The target is an HPt domain-containing protein from Clostridium, possibly just one domain of it: MNFNCKYDIIGFSTDLGLSIKEISELYYELINELNLALLELKTLVDGQDYTKIQNIIHNIKGVSGNYRINDIYNETTRINDLLSSNDYSTLKKDLTNLFAICIDAQNEIRFFFEQALKIKLLI

The binder is a nanobody, which starts as: QLQLVESGGGLVQAGGSLRLSCTASGSYDLMGWFRQGPGKEREFVAYINVRYGRTYYADSVKGRFTISRDNAKNTLYLQMNSLKSEDTAVYYCAAIRFGPGKSSRVWGKGTRVTVSS

The predicted pose of the binder on its target:
Amino acid sequence: MNFNCKYDIIGFSTDLGLSIKEISELYYELINELNLALLELKTLVDGQDYTKIQNIIHNIKGVSGNYRINDIYNETTRINDLLSSNDYSTLKKDLTNLFAICIDAQNEIRFFFEQALKIKLLI
Amino acid sequence: QLQLVESGGGLVQAGGSLRLSCTASGSYDLMGWFRQGPGKEREFVAYINVRYGRTYYADSVKGRFTISRDNAKNTLYLQMNSLKSEDTAVYYCAAIRFGPGKSSRVWGKGTRVTVSS
């Protein structure tokens, strides 16, 4: 059965030796962490606490890499590099774009598990 | 050099309890237990996500087994209660490190659990 998803969830399942059902909880935890991080970033977007913003971005980069969420990983890598260079000129725009990327990723992941497990998620 | 050292296996009567331990060297993202019964393929038992502390169990052991981790000792536990003859197996500790393109898994050598009727 072939379920289209832009993320390598099947490869993640194979490498861990766990079924799609067994890894689903790992991805639900990732989605919850992303949501909490985005809420925190929204409170910071209009301010100048660049250190706190960078800590959150670095964390999102790490977990997205670990779960193979490539577009989040790439965008957070780019934003982290700019922050490390003290370049804040596009930061508000970059964070707004990151919010959209993360929402789309959550929808892709949720839809994959709904189809693969024949369930309906309210997350 | 990643090492997992299991202990706690043995012979126990049906309805009894047993606690397995697994001491790890190094850091992991997921730790869990698998088992292989006589003539069967290795099957999932339980895991704990180290980052979030969340646990997940195979349906066959849910409500009877509890997985836990002692962070200070870097030790994973499996408390097995209400044991049944079908729980007889070699139990393997597993530790997994996630990665962006590849995850790695390390197995322990296993500890034998025999449940007698």

We number residues sequentially along each chain, without an antibody numbering scheme. Every structure and effect here is computed, and none has been confirmed by experiment.

The site is mostly helical. The target offers a hydrophobic surface, including F12, L16, L18, L26 and Y67, beside an acidic row of E22, E25, E29 and E33. The nanobody's framework residues F34 and F44 cover target L18. Its second binding loop, CDR2, lines the acidic row with R51, Y52, R54 and Y56, while CDR3 sets F98 against target F12, L16, N66 and Y67. Each candidate is made from the best design so far, the parent sequence, and compared with it.

We begin with T55A, in CDR2, and predicted binding is stronger. Neither threonine nor alanine keeps a contact with the target, although the neighboring binder Y56 now rests against target E29. The effect may be indirect, through the way the loop sits. A55 is carried forward.

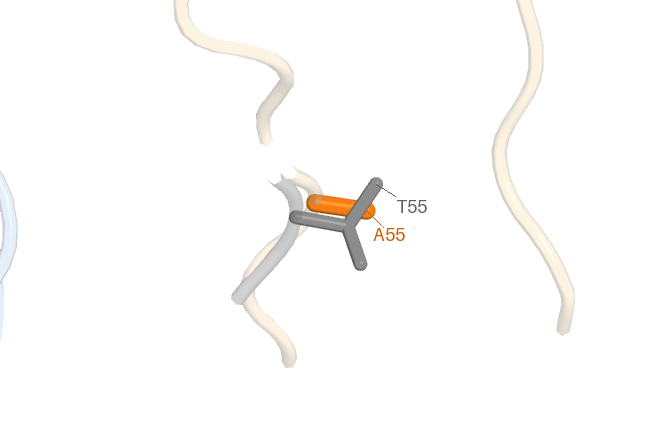
T55A has no target residue near enough to draw; close-ups show old side chains in gray, new ones in orange and target residues in blue. Here and below, any dashes link polar atoms that lie close in one sampled model; a bond that most other predictions lack is treated as absent in the text.

Next is N49S+R54K, also in CDR2, which is predicted to stabilize the complex. N49 lay against target L26 and hydrogen-bonded to target E29 and Y67, whereas serine only grazes L26. Binder Y56 also loses its hold on E29. But where R54 in the parent sequence simply leaned on that glutamate, K54 adds a salt bridge. The charge pairing may outweigh the losses, though we cannot separate the two mutations. Both join the parent sequence.

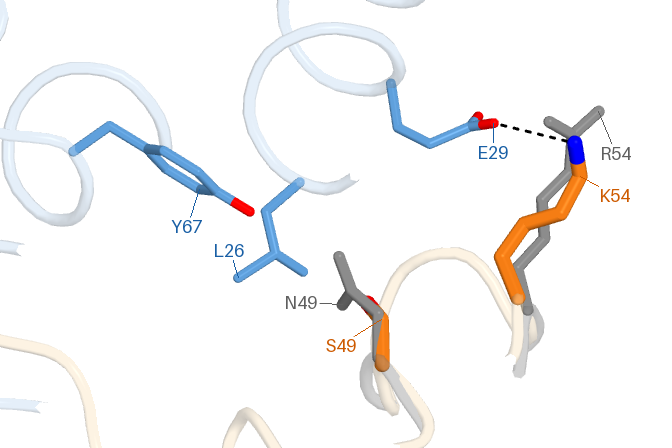
N49S+R54K is shown with target L26, E29 and Y67.

In CDR3, F98L+G101Y leaves predicted binding about the same. Leucine keeps the phenylalanine's contacts with target F12, L16 and N66 but misses Y67. Tyrosine at 101, for all its bulk, only brushes target R68, much as glycine did. The parent sequence stays as it is.

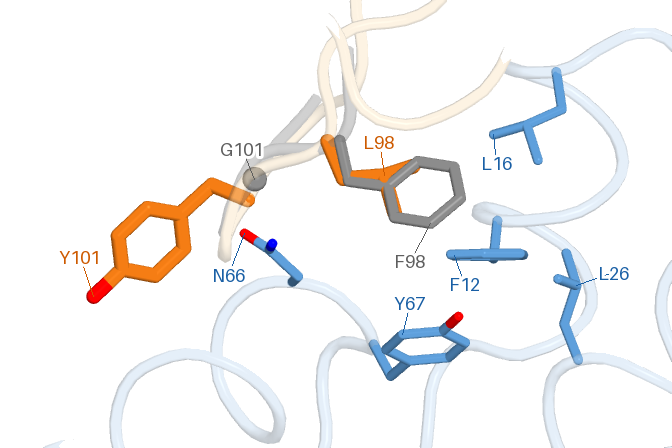
F98L+G101Y appears with target F12, L16, L26, N66 and Y67.

With R51H, back in CDR2, predicted binding is far weaker. The arginine made a salt bridge to target E33, hydrogen-bonded to target N59 and lay against target V63. Histidine is shorter and mostly neutral, so it probably cannot do the same work, but this candidate's placement is too uncertain to read its contacts. We keep R51.

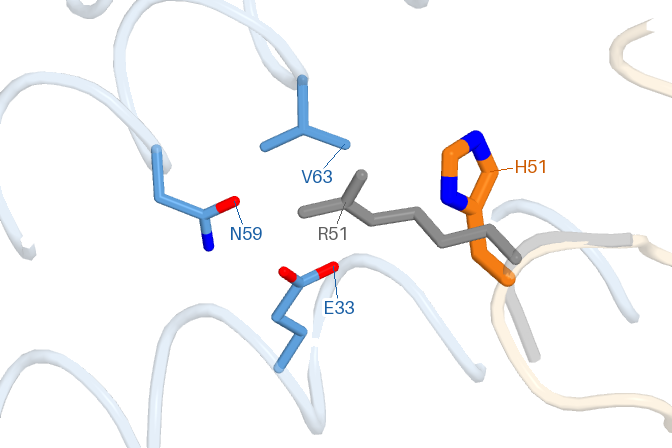
R51H is overlaid on the parent's pose, beside target E33, N59 and V63.

Y52W+F98L, spanning both loops, is predicted to stabilize the complex. Y52 sat against target E29 and E33. Tryptophan retains the E29 contact and a hydrogen bond to E33, and spreads onto target L26, L30, V63 and Y67. An indole, a broad ring system with a hydrogen bond donor, seems well suited to this border between oily and acidic surfaces. L98 holds target F12, N66 and Y67 but releases L16. Elsewhere, binder P100 reaches target Y73, and binder S103 loses its backbone hydrogen bond to target D15. The contacts point toward W52, but neither mutation is isolated here. Both enter the parent sequence.

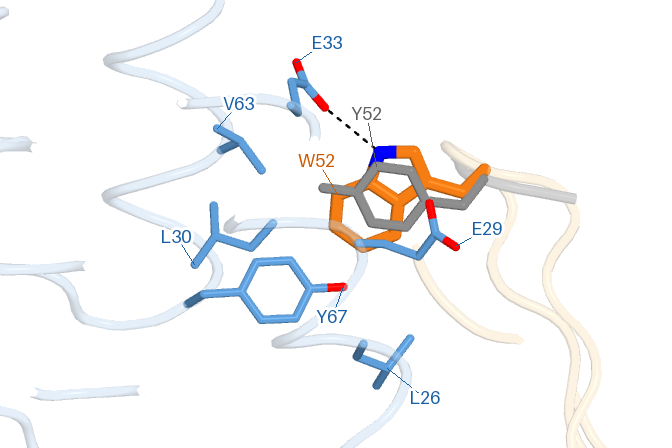
Y52W is drawn among target L26, E29, L30, E33, V63 and Y67.

P100I, in CDR3, makes little difference to predicted binding. Isoleucine covers target G65 and Y73 as proline did, suggesting that the proline ring is not essential there. The mutation is not kept.

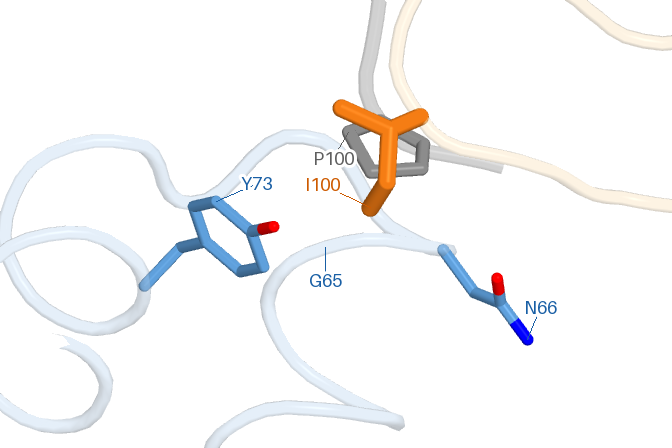
P100I is shown near target G65, N66 and Y73.

Now take R51K: predicted binding is weaker. Lysine preserves the salt bridge with target E33 but loses the contact with target V63. Positive charge therefore seems to be only part of the job, with arginine's reach and flat guanidinium group likely supplying the rest. R51 stays.

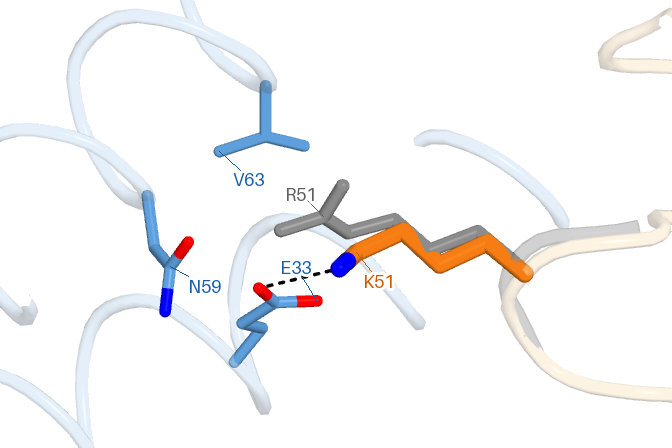
R51K faces target E33, N59 and V63.

For W52F, predicted binding is essentially unchanged. Phenylalanine still meets target L26, E29, L30 and Y67, while giving up V63 and the hydrogen bond to E33. Binder R51 and L98 pick up target N59 and L16, respectively, which may compensate. Aromatic packing appears to matter more at 52 than that hydrogen bond. The parent sequence keeps W52.

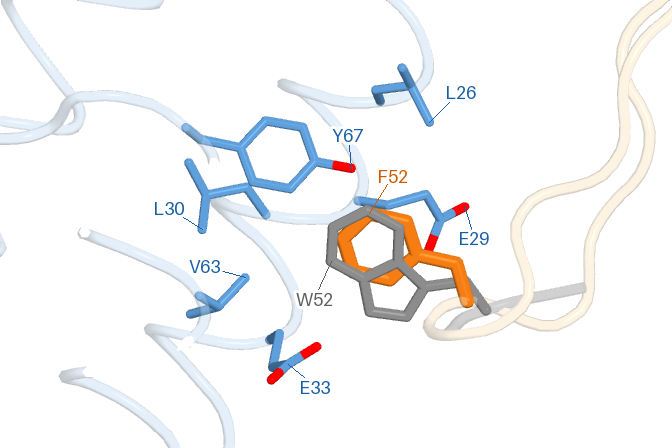
W52F appears among target L26, E29, L30, E33, V63 and Y67.

S49T+P100L is predicted to destabilize the complex greatly. Threonine, like serine, only skims target L26, and leucine, like proline, covers target G65 and Y73. Binder W52 slips off target V63, but that contact also vanished with W52F at no clear cost. The contacts do not explain this drop, and we cannot assign it to either mutation. Both are left behind.

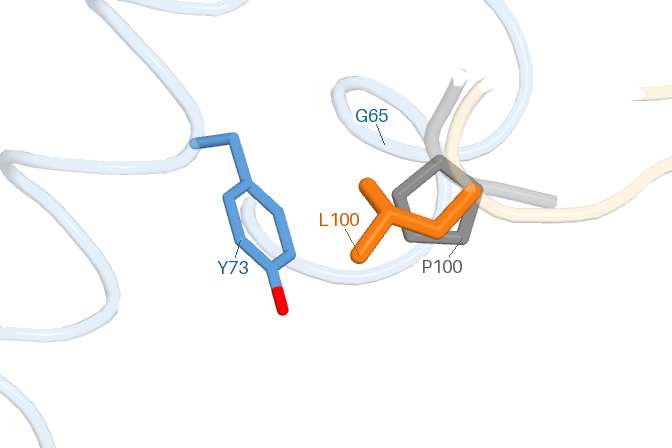
P100L is drawn with target G65 and Y73.

With R51N+W52N, predicted binding is much weaker. N51 loses the arginine's grip on target E33 and V63, and N52 trades the tryptophan's broad packing for a glancing touch on E33. Binder Y47 also comes away from target E22 and L26, and binder L98 from target Y67. Small neutral amides presumably supply neither the charge nor the surface this region favors. Neither is adopted.

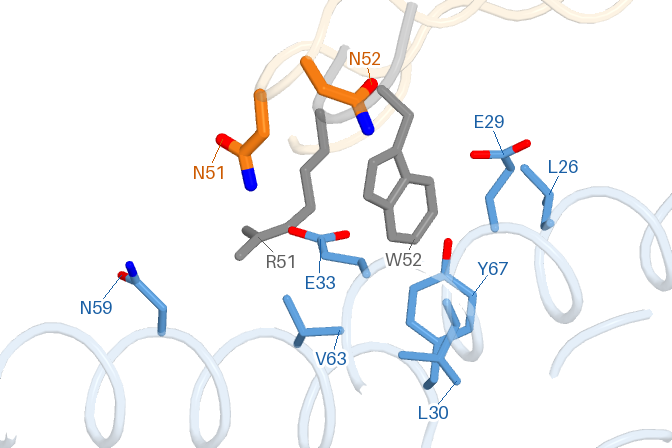
R51N+W52N is shown with target L26, E29, L30, E33, N59, V63 and Y67.

The candidate R51N+K54N is predicted to destabilize the complex severely. The salt bridges to target E33 and E29 both disappear: N51 has no lasting contact, and N54 just grazes E33. The nanobody shifts, and its W52 loses target L26 and the hydrogen bond to E33. This suggests that the positive charges help align CDR2 with the acidic row, and we retain both.

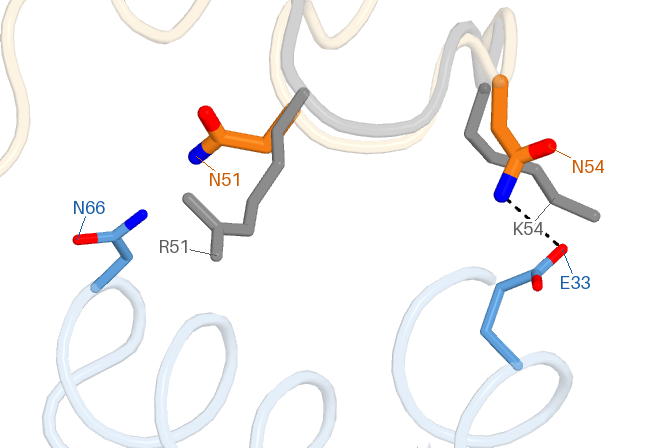
R51N+K54N appears with target E33 and N66, with the parent binder overlaid on the new pose.

D29Q+R51S gives far weaker predicted binding. Binder position 29, in CDR1, hardly reaches target N66 with either side chain. Serine at 51 gives up target E33 and V63, and binder W52 moves off target L26 onto E33. Given the other mutations at 51, losing arginine is the likelier cause, although D29Q is not tested alone. The pair is dropped.

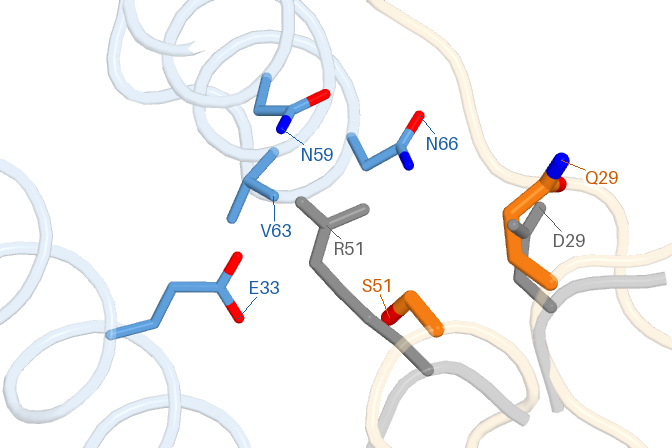
D29Q+R51S is drawn with target E33, N59, V63 and N66.

R51D reverses the charge and is predicted to destabilize the complex sharply. Aspartate holds neither target E33 nor V63, and would probably be repelled by the glutamate. Binder W52 loses target L26 and its hydrogen bond to E33, while binder P100 leaves target G65. The parent sequence stands.

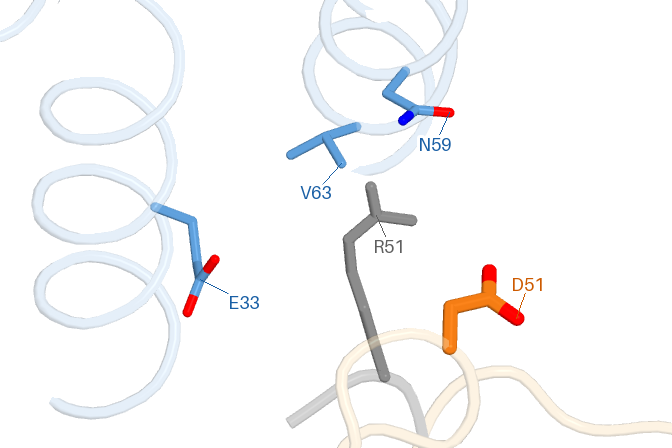
R51D is shown beside target E33, N59 and V63.

For R51Y+S103Q, predicted binding is far weaker. This replaces both the arginine paired with target E33 and the CDR3 serine that hydrogen-bonds to target R68. No reliable arrangement of the complex emerges, so the new contacts are unknown. The missing arginine is a plausible cause, but S103Q may contribute. We take neither.

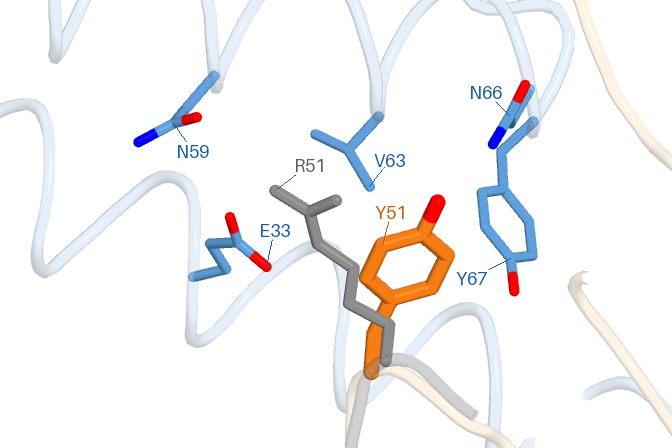
R51Y is overlaid on the parent's pose, with target E33, N59, V63, N66 and Y67.

Y56E, at the end of CDR2, leaves predicted binding about level. Glutamate lies against target E25 as tyrosine did, even though this brings like charges together. Perhaps water screens the repulsion at this edge of the site. Y56 remains.

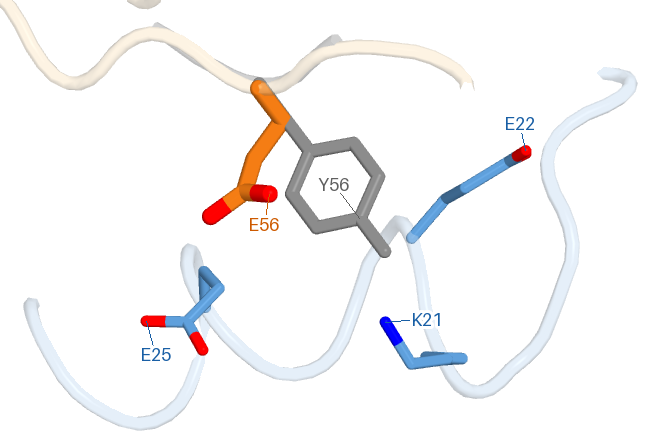
Y56E appears next to target K21, E22 and E25.

With Y56H, predicted binding again hardly moves. Histidine takes over the contact with target E25, so this position seems to care little about the side chain's chemistry. The parent sequence is unchanged.

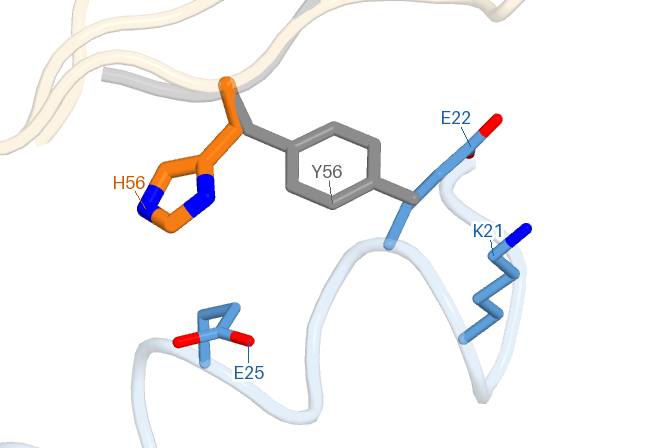
Y56H is drawn next to target K21, E22 and E25.

In CDR3, L98H+P100W is predicted to destabilize the complex greatly. L98 lay against target F12, N66 and Y67, and P100 against target G65 and Y73. Histidine may be too polar for the first patch, or tryptophan too large for the second. The candidate cannot be placed with confidence, so both ideas remain guesses, and it is set aside.

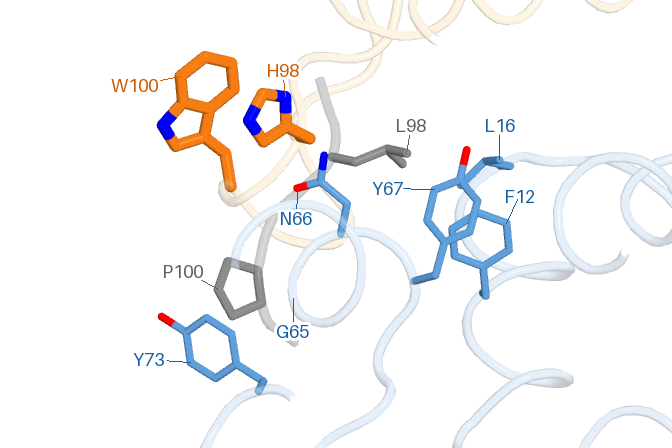
L98H+P100W is overlaid on the parent's pose, with target F12, L16, G65, N66, Y67 and Y73.

The best design overall therefore carries N49S+Y52W+R54K+T55A+F98L. Its predicted binding is far stronger than the starting nanobody's, and its interface is modelled with confidence.

Here is its sequence: QLQLVESGGGLVQAGGSLRLSCTASGSYDLMGWFRQGPGKEREFVAYISVRWGKAYYADSVKGRFTISRDNAKNTLYLQMNSLKSEDTAVYYCAAIRLGPGKSSRVWGKGTRVTVSS

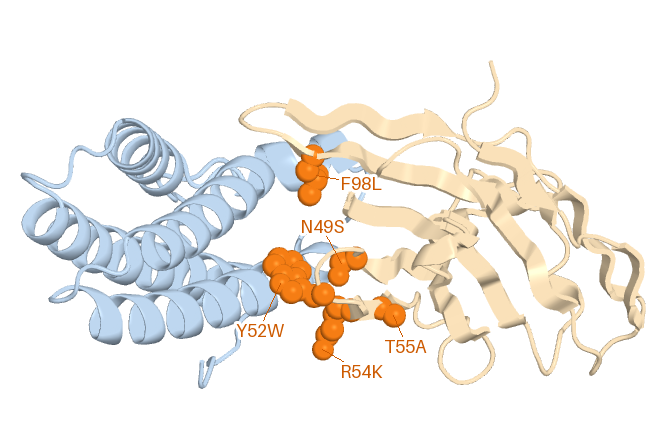
The final complex shows the target in pale blue and the binder in pale orange, with side chains that differ from the start as orange spheres.

So what does this target want from a binder? Above all, the predictions favor arginine at binder position 51, pairing with target E33 and lying against V63. Even lysine falls short, and every candidate without a positive charge there has far weaker predicted binding. They also favor an aromatic ring at 52, tryptophan or phenylalanine, over target L26, L30 and Y67. Lysine at 54, facing target E29, does well together with serine at 49, and alanine is preferred to threonine at 55.

In CDR3, the favored designs have leucine or phenylalanine at 98 against target F12 and N66, and proline or isoleucine at 100 over target G65 and Y73. Binder L30, F34, F44, Y47 and I96 cover target L16, L18 and L26, though no mutation tests them, and position 56 tolerates quite different side chains. The predictions argue against stripping positive charge from CDR2, against small polar residues at 51 and 52 together, and against the pairs S49T+P100L and L98H+P100W.